Client: A lysine, paired with two acidic binder side chains, stands beside a hydrophobic patch on my target, a Brassicaceae protein annotated as "Pentacotripeptide-repeat region of PRORP domain-containing protein".

The target sequence is: MSLRGVVANTVTYSTLIQGFCQSGKLNVAKELFQEMVSEGAHPDIVTYGILLDGLCDNGELEEALGILEKMHKSKMDFDISIYNIIIHGMCNASKVDDAWDLFCSLPLKGVKPNVKTYTIMIGGLCKKDSLSEAGLLFRKMGEDGVAPNSGTYNTLIRAHLRGSDISNSVELIEDMKSCGFSADASTVKIVMDMLVDGRLDKSFLVMLS

The starting minibinder is: MKKLLKEILRLIIKGILYAIVAILERVEKKSGGNPELAQRVLKKVLKEFSEEFDPIEKIEKYIDRYDDDDDE

Here is the predicted structure of the unmutated complex.
Amino acid sequence: MSLRGVVANTVTYSTLIQGFCQSGKLNVAKELFQEMVSEGAHPDIVTYGILLDGLCDNGELEEALGILEKMHKSKMDFDISIYNIIIHGMCNASKVDDAWDLFCSLPLKGVKPNVKTYTIMIGGLCKKDSLSEAGLLFRKMGEDGVAPNSGTYNTLIRAHLRGSDISNSVELIEDMKSCGFSADASTVKIVMDMLVDGRLDKSFLVMLS
Amino acid sequence: MKKLLKEILRLIIKGILYAIVAILERVEKKSGGNPELAQRVLKKVLKEFSEEFDPIEKIEKYIDRYDDDDDE
């Protein structure tokens, strides 16, 4: 019965930590996390996810990895959502090989990658300009029983457009549409920019519609 | 709820796409295929529509970031 103050503090701290991470006040978020622990409000998996996501988004991968190690030492049971945050953070920090190693290790840990996991890793490979490897992983996700979604297709399409690989972009767009998906705002903006630059013509907009 | 919001955004994006294409087709027809005029109009149209996409992009990123538990 004396848990009400501890639970309310955990939710309150997690909400504040998230808000400060989103506003770019990472040091305040970290101070709140320390205060949370010192006040006896125990961070749970949601709290750690919020902090890890905030750290990765603000370029603090090394600190996020340190927290992940503490979570392991605490024997905390965490799922694919935590790994997705870290893999994405690794990709954003240009540590794609590390992200790949972690991704490949997930089945050995008993954690099944989901659509978001594959899409994040595909995006990382695209940032590294490893488009052929991204394509292989895209096929493998289907073979593993994980169907690509709109995000997956748009991630690949944007990467091929940025690389001026127009023929593969067209093929991917046609595949995407045959599955019932359509271009997202980021993809349309890239096509519009390329139209302005003269790298595409208006037929690309017709094909996207 | 979140799936419905994604579908609404998808429809909005397609609607803007159709509008852009229709505008460009009309300009091309009236210009007699003049590529310099078409390019100038395209830049102006795209600048205006880029502002329309900015809030859509923010909403899409928000949904994708905080809708991790939905499998779509």
């Amino acid at each position: 019965m004396s848990l009400r103050g501890v639970v309310a503090n955990t939710v309150t701290y997690s909400t504040l930590i998230q808000g400060f991470c989103q506003s770019g006040k990472l040091n305040v978020a970290k101070e709140l996390f320390q205060e949370m622990v010192s006040e006896g409000a125990h961070p749970d998996i949601v709290t750690y996810g919020i902090l890890l996501d905030g750290l990765c988004d603000n370029g603090e991968l090394e600190e996020a990895l340190g927290i992940l190690e503490k979570m392991h030492k605490s024997k905390m049971d965490f799922d694919i959502s935590i790994y997705n945050i870290i893999i994405h953070g690794m990709c954003n920090a240009s540590k794609v090989d590390d992200a790949w190693d972690l991704f490949c290790s997930l089945p050995l840990k008993g954690v099944k990658p989901n659509v978001k996991t594959y899409t994040i890793m595909i995006g990382g490979l695209c940032k590294k300009d490893s488009l052929s490897e991204a394509g292989l992983l895209f096929r493998k996700m289907g073979e593993d029983g994980v169907a690509p979604n709109s995000g997956t297709y748009n991630t690949l399409i944007r990467a091929h457009l940025r690389g001026s690989d127009i023929s593969n972009s067209v093929e991917l767009i046609e595949d995407m549409k045959s599955c019932g998906f359509s271009a997202d705002a980021s993809t349309v903006k890239i096509v519009m920019d390329m139209l302005v630059d003269g790298r595409l013509d208006k037929s690309f907009l017709v094909m996207l519609s | 709820m979140k799936k419905l919001l994604k579908e609404i955004l998808r429809l909005i994006i397609k609607g803007i796409l159709y509008a852009i294409v229709a505008i460009l087709e009309r300009v091309e027809k009236k210009s007699g295929g003049n590529p310099e005029l078409a390019q100038r109009v395209l830049k102006k149209v795209l600048k205006e529509f880029s502002e329309e996409f900015d809030p859509i992009e923010k909403i899409e990123k928000y949904i994708d970031r905080y809708d991790d538990d939905d499998d779509e």

Consultant: That is target K189, paired with binder D54 and E57. The binder's first helix lies against target V188, L205 and V206, while its second runs past V196, M192 and A185. All structures and binding outcomes here are computed predictions, not measurements.

Client: How does V21Q/K43L/D54K fare?

Consultant: It ranks worse than the start. Originally, binder V21 rests on target L205 and V206, K43 on V196, and D54 pairs with K189. The variant cannot be placed reliably. A polar group on the hydrophobic patch or a lysine facing K189 could each be responsible.

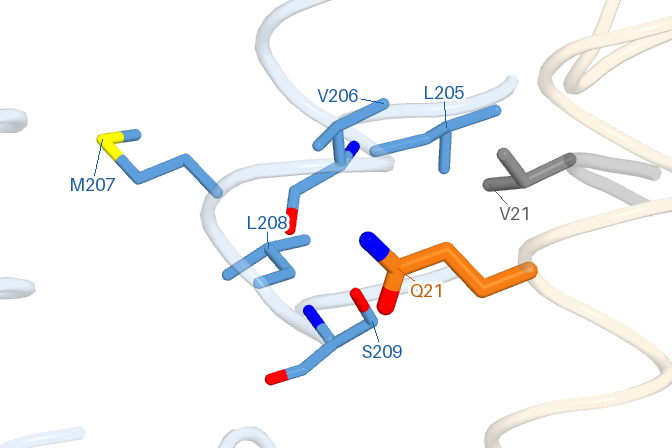
V21Q overlaid on the earlier pose near target L205 and V206, with the old side chain gray, the new one orange and target residues blue. In every panel, a dashed line is a polar contact in that particular model; some don't hold up in repeat predictions, and the text doesn't count them.

Client: What about K43F/F53W/E57T?

Consultant: A predicted loss, so the start stays. These second-helix swaps replace residues touching target V196, the patch around V188 and M192, and the polar S186 and K189, respectively. The new pose is uncertain, so crowding by tryptophan and loss of E57's salt bridge are only possible explanations.

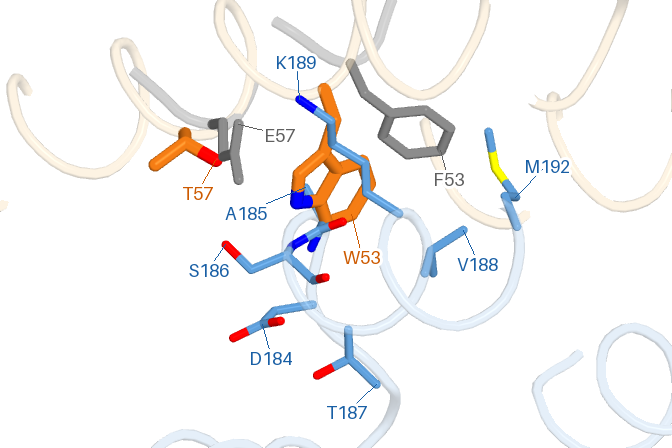
F53W/E57T overlaid on the earlier pose near target A185, S186, V188, K189 and M192.

Client: And E72N?

Consultant: The ranking is essentially unchanged, and the swap is not kept. This is the binder's last residue, in a loop, where neither side chain keeps a lasting contact with the target.

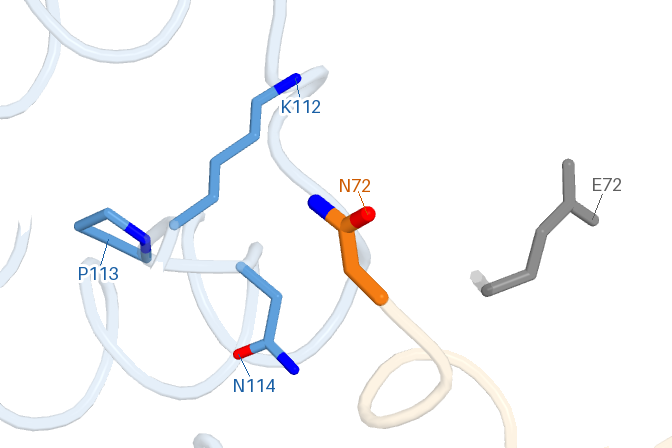
E72N, with the old binder overlaid on the new pose, and target K112, P113 and N114.

Client: What does F53L do?

Consultant: It ranks far better and becomes the best design so far. Leucine meets the same target residues as phenylalanine: A185, V188, K189 and M192. The contacts alone don't explain the gain, but a smaller, branched side chain may fit this surface more comfortably than a ring.

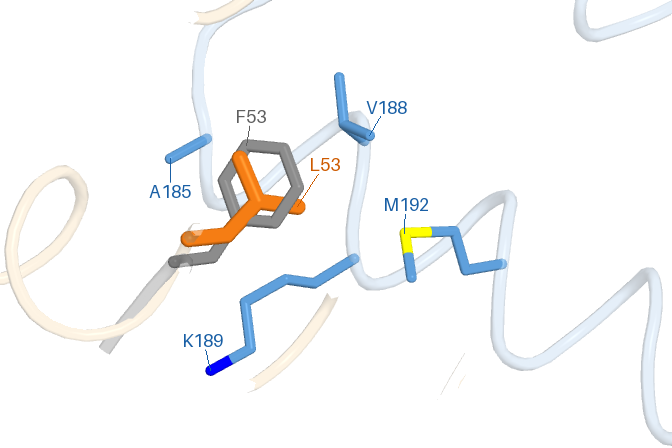
F53L beside target A185, V188, K189 and M192.

Client: Suppose E60Q is added to that.

Consultant: The variant ranks worse. Binder E60, in the second helix, lies against target D184 despite their like charges and hydrogen-bonds to the A185 backbone. Glutamine keeps the bond but leaves D184, while binder I20 gains contact with target M192. Removing repulsion sounds helpful, but the lost packing may matter more.

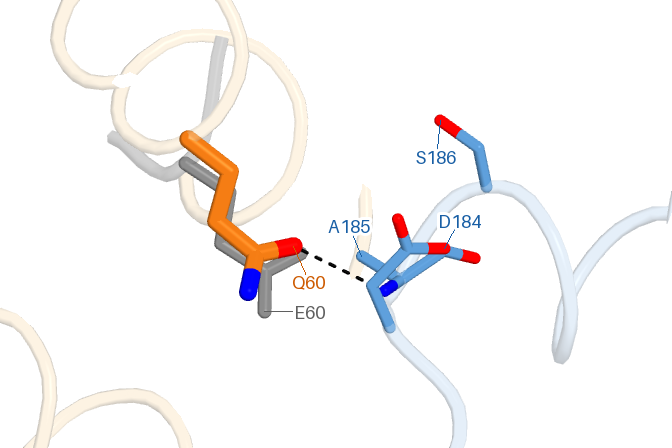
E60Q beside target D184, A185 and S186.

Client: How about R10N/E28W?

Consultant: That brings a large predicted loss, with no dependable pose. These residues lie far apart along the first helix, R10 against target S182 and E28 in a salt bridge with target K202. Asparagine has less reach and tryptophan no charge, but their effects cannot be separated.

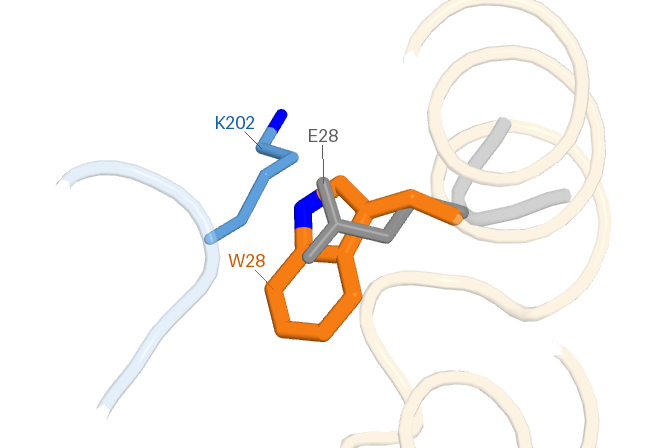
E28W overlaid on the earlier pose near target K202.

Client: Where does V21I/E72N land?

Consultant: It ranks better, and both swaps carry forward. Binder I21 touches target L205 and V206 as valine does, and neighboring I20 gains contact with target M192. N72 still has no steady partner. Since E72N alone makes little difference, isoleucine's extra carbon probably helps by filling out the hydrophobic contact.

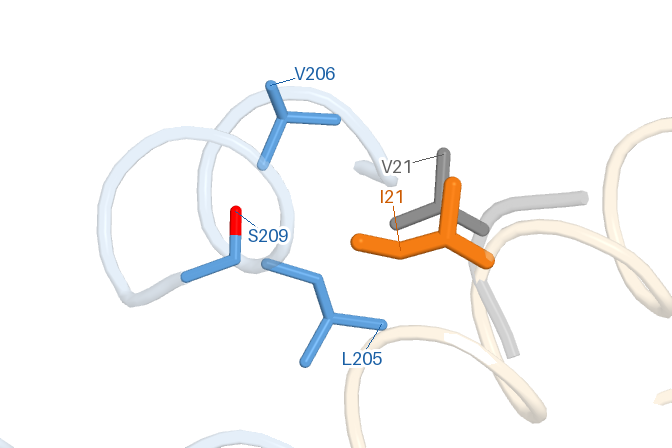
V21I beside target L205, V206 and S209.

Client: And K14Q/G15L/L17I, in the first helix?

Consultant: A predicted gain, making this the best design so far. Binder Q14 settles against target S209, which lysine only grazes. I17 keeps target V188 and S209 but gives up L208. Position 15 has no steady contact either way, though leucine generally favors a helix more than glycine does. No single swap can take the credit.

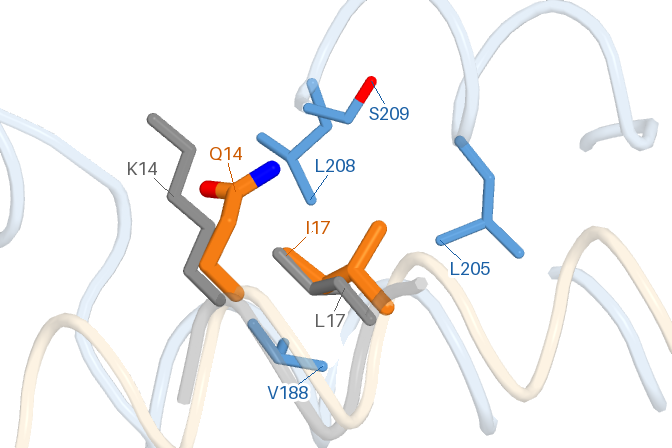
L17I/K14Q beside target V188, L205, L208 and S209.

Client: What happens with I13T/Y66N?

Consultant: It ranks worse. Binder I13 sits against target D184 and A185, whereas the smaller, polar threonine only skims that area. Late in the second helix, N66 hydrogen-bonds to target Q18, replacing tyrosine's bond to Q22. Binder R10 gains hydrogen bonds to target S150 and S182 and contact with D184, while E60 loses its D184 packing. Looser packing at position 13 may outweigh the new bonds.

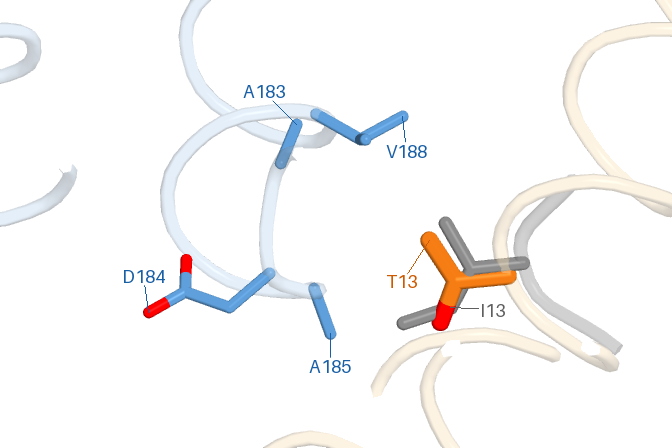
I13T beside target A183, D184, A185 and V188.

Client: What is the prediction for F49H/E60P?

Consultant: A large loss. Binder F49 lies against target M192, which histidine hardly reaches. Proline gives up E60's contacts with target D184 and A185. Binder R65 also loses its backbone hydrogen bond with target K116, although I17 picks up L205. Proline may distort the second helix, but histidine could share the blame.

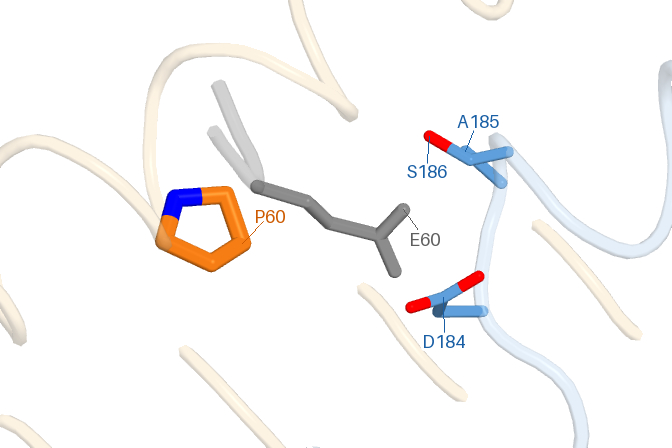
E60P beside target D184, A185 and S186.

Client: And L53T/E57Q?

Consultant: This variant ranks far worse. Binder L53 covers target A185, V188 and K189, while threonine retains only K189. Q57 keeps the hydrogen bond to target S186 and the packing, but cannot form the K189 salt bridge. Binder I13 and F49 also lose target D184 and M192, respectively. Losing hydrophobic cover and charge pairing together probably undermines the center of the interface.

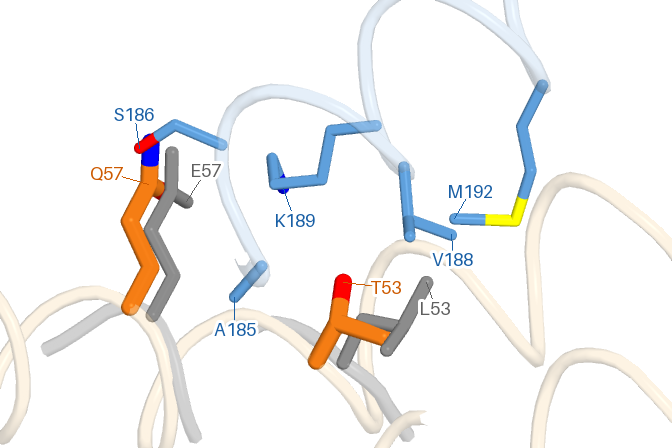
E57Q/L53T beside target A185, S186, V188, K189 and M192.

Client: What about E57S by itself?

Consultant: It ranks worse. Serine still hydrogen-bonds to target S186, but loses glutamate's packing against S186 and K189, along with the salt bridge. A new contact between binder I17 and target L205 does not compensate. This suggests that the position needs glutamate's charge, its reach, or both.

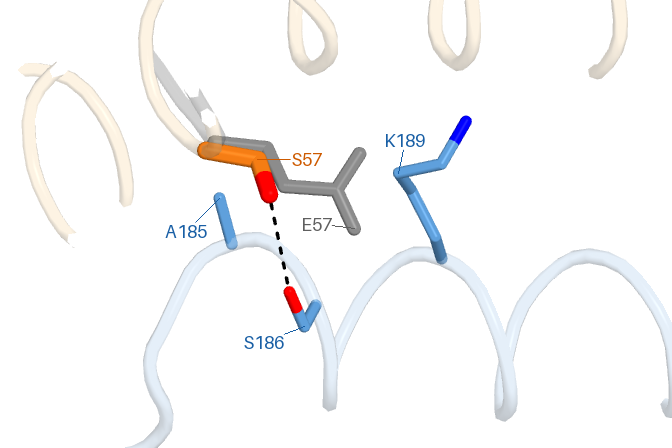
E57S beside target A185, S186 and K189.

Client: How does E28D/R65E compare?

Consultant: It gives a predicted loss. Binder R65 forms salt bridges with the target's D53 and D57, and glutamate puts a like charge there instead, also losing the backbone bond with target K116. Binder D28 still pairs with target K202, but E25 no longer does, and target M192 trades binder F49 for L53. Charge reversal is the likeliest cause, though it is not isolated.

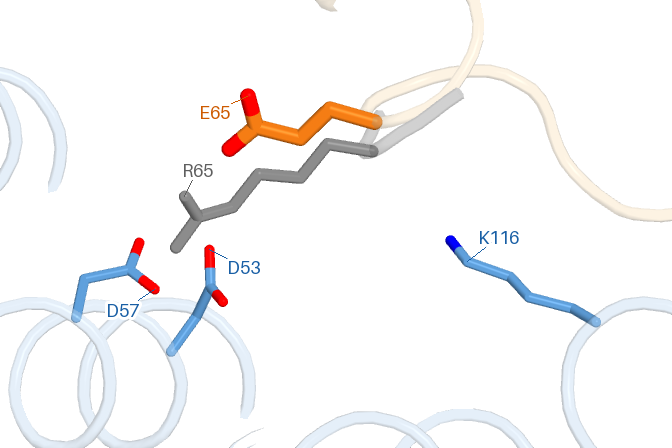
R65E beside target D53, D57 and K116.

Client: What comes of I17N/Y18N/Y66N?

Consultant: It ranks far worse. Binder N17 keeps target V188 but loses S209, and N18 only brushes S209, where tyrosine rests against it. Position 66 again switches from target Q22 to Q18. Binder E57 loses packing against target K189, while L53 gains M192. Two small polar residues plausibly weaken the first helix's contact face, and asparagine also favors helices poorly.

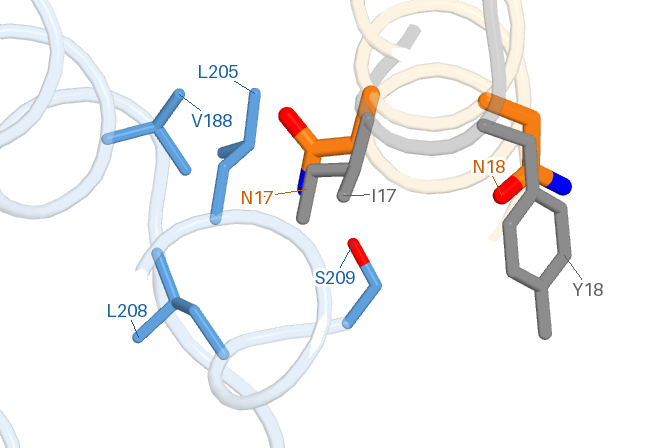
I17N/Y18N beside target V188, L205, L208 and S209.

Client: And Q39L/R65L?

Consultant: The prediction is a loss. At one end of the second helix, leucine cannot make Q39's hydrogen bond to the target V196 backbone. At the other, L65 forfeits the salt bridges to target D53 and D57 and the backbone bond with K116, leaving only glancing contacts. Binder Y66 gains a hydrogen bond and packing with target Q18, apparently too little to compensate.

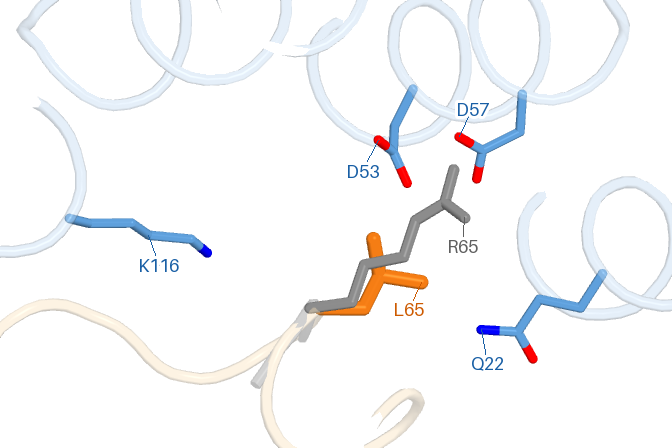
R65L beside target Q22, D53, D57 and K116.

Client: Which design is best overall?

Consultant: The one carrying K14Q/G15L/L17I/V21I/F53L/E72N. It ranks far better than the start, and its interface is predicted with confidence.

Its sequence is: MKKLLKEILRLIIQLIIYAIIAILERVEKKSGGNPELAQRVLKKVLKEFSEELDPIEKIEKYIDRYDDDDDN

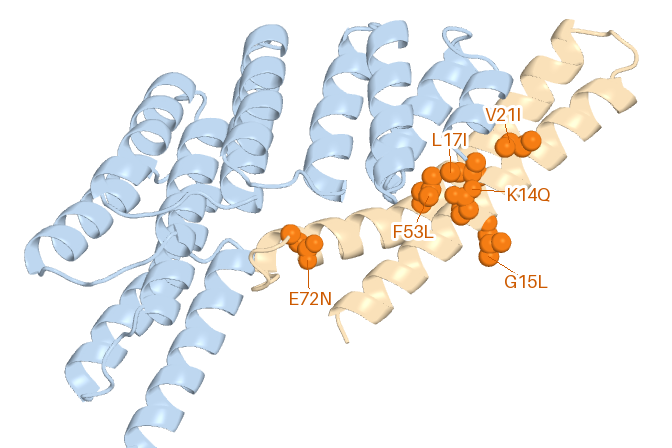
The final complex, with the target pale blue, the binder pale orange and side chains that differ from the start as orange spheres.

Client: So what does this target want from a binder?

Consultant: The predictions favor a hydrophobic face with well-matched side chain sizes. The clearest case is leucine at binder position 53, over target A185, V188 and K189, followed by isoleucine at 21, against target L205 and V206. Binder I13, I17, Y18, I20, L46 and F49 complete that face, though none is tested alone.

Around it, they favor binder E57 and D54 beside target K189, E25 and E28 beside K202, and R65 beside the target's D53 and D57. Binder Q39 and E60 bond to the target backbone, with glutamate preferred over glutamine at 60 despite the nearby acid. Among these polar positions, only 57 and 60 have support from single swaps.

Mostly on the evidence of combined swaps, the predictions argue against small polar residues on the hydrophobic face, aromatic bulk at 53, proline in the second helix, and removing or reversing the paired charges.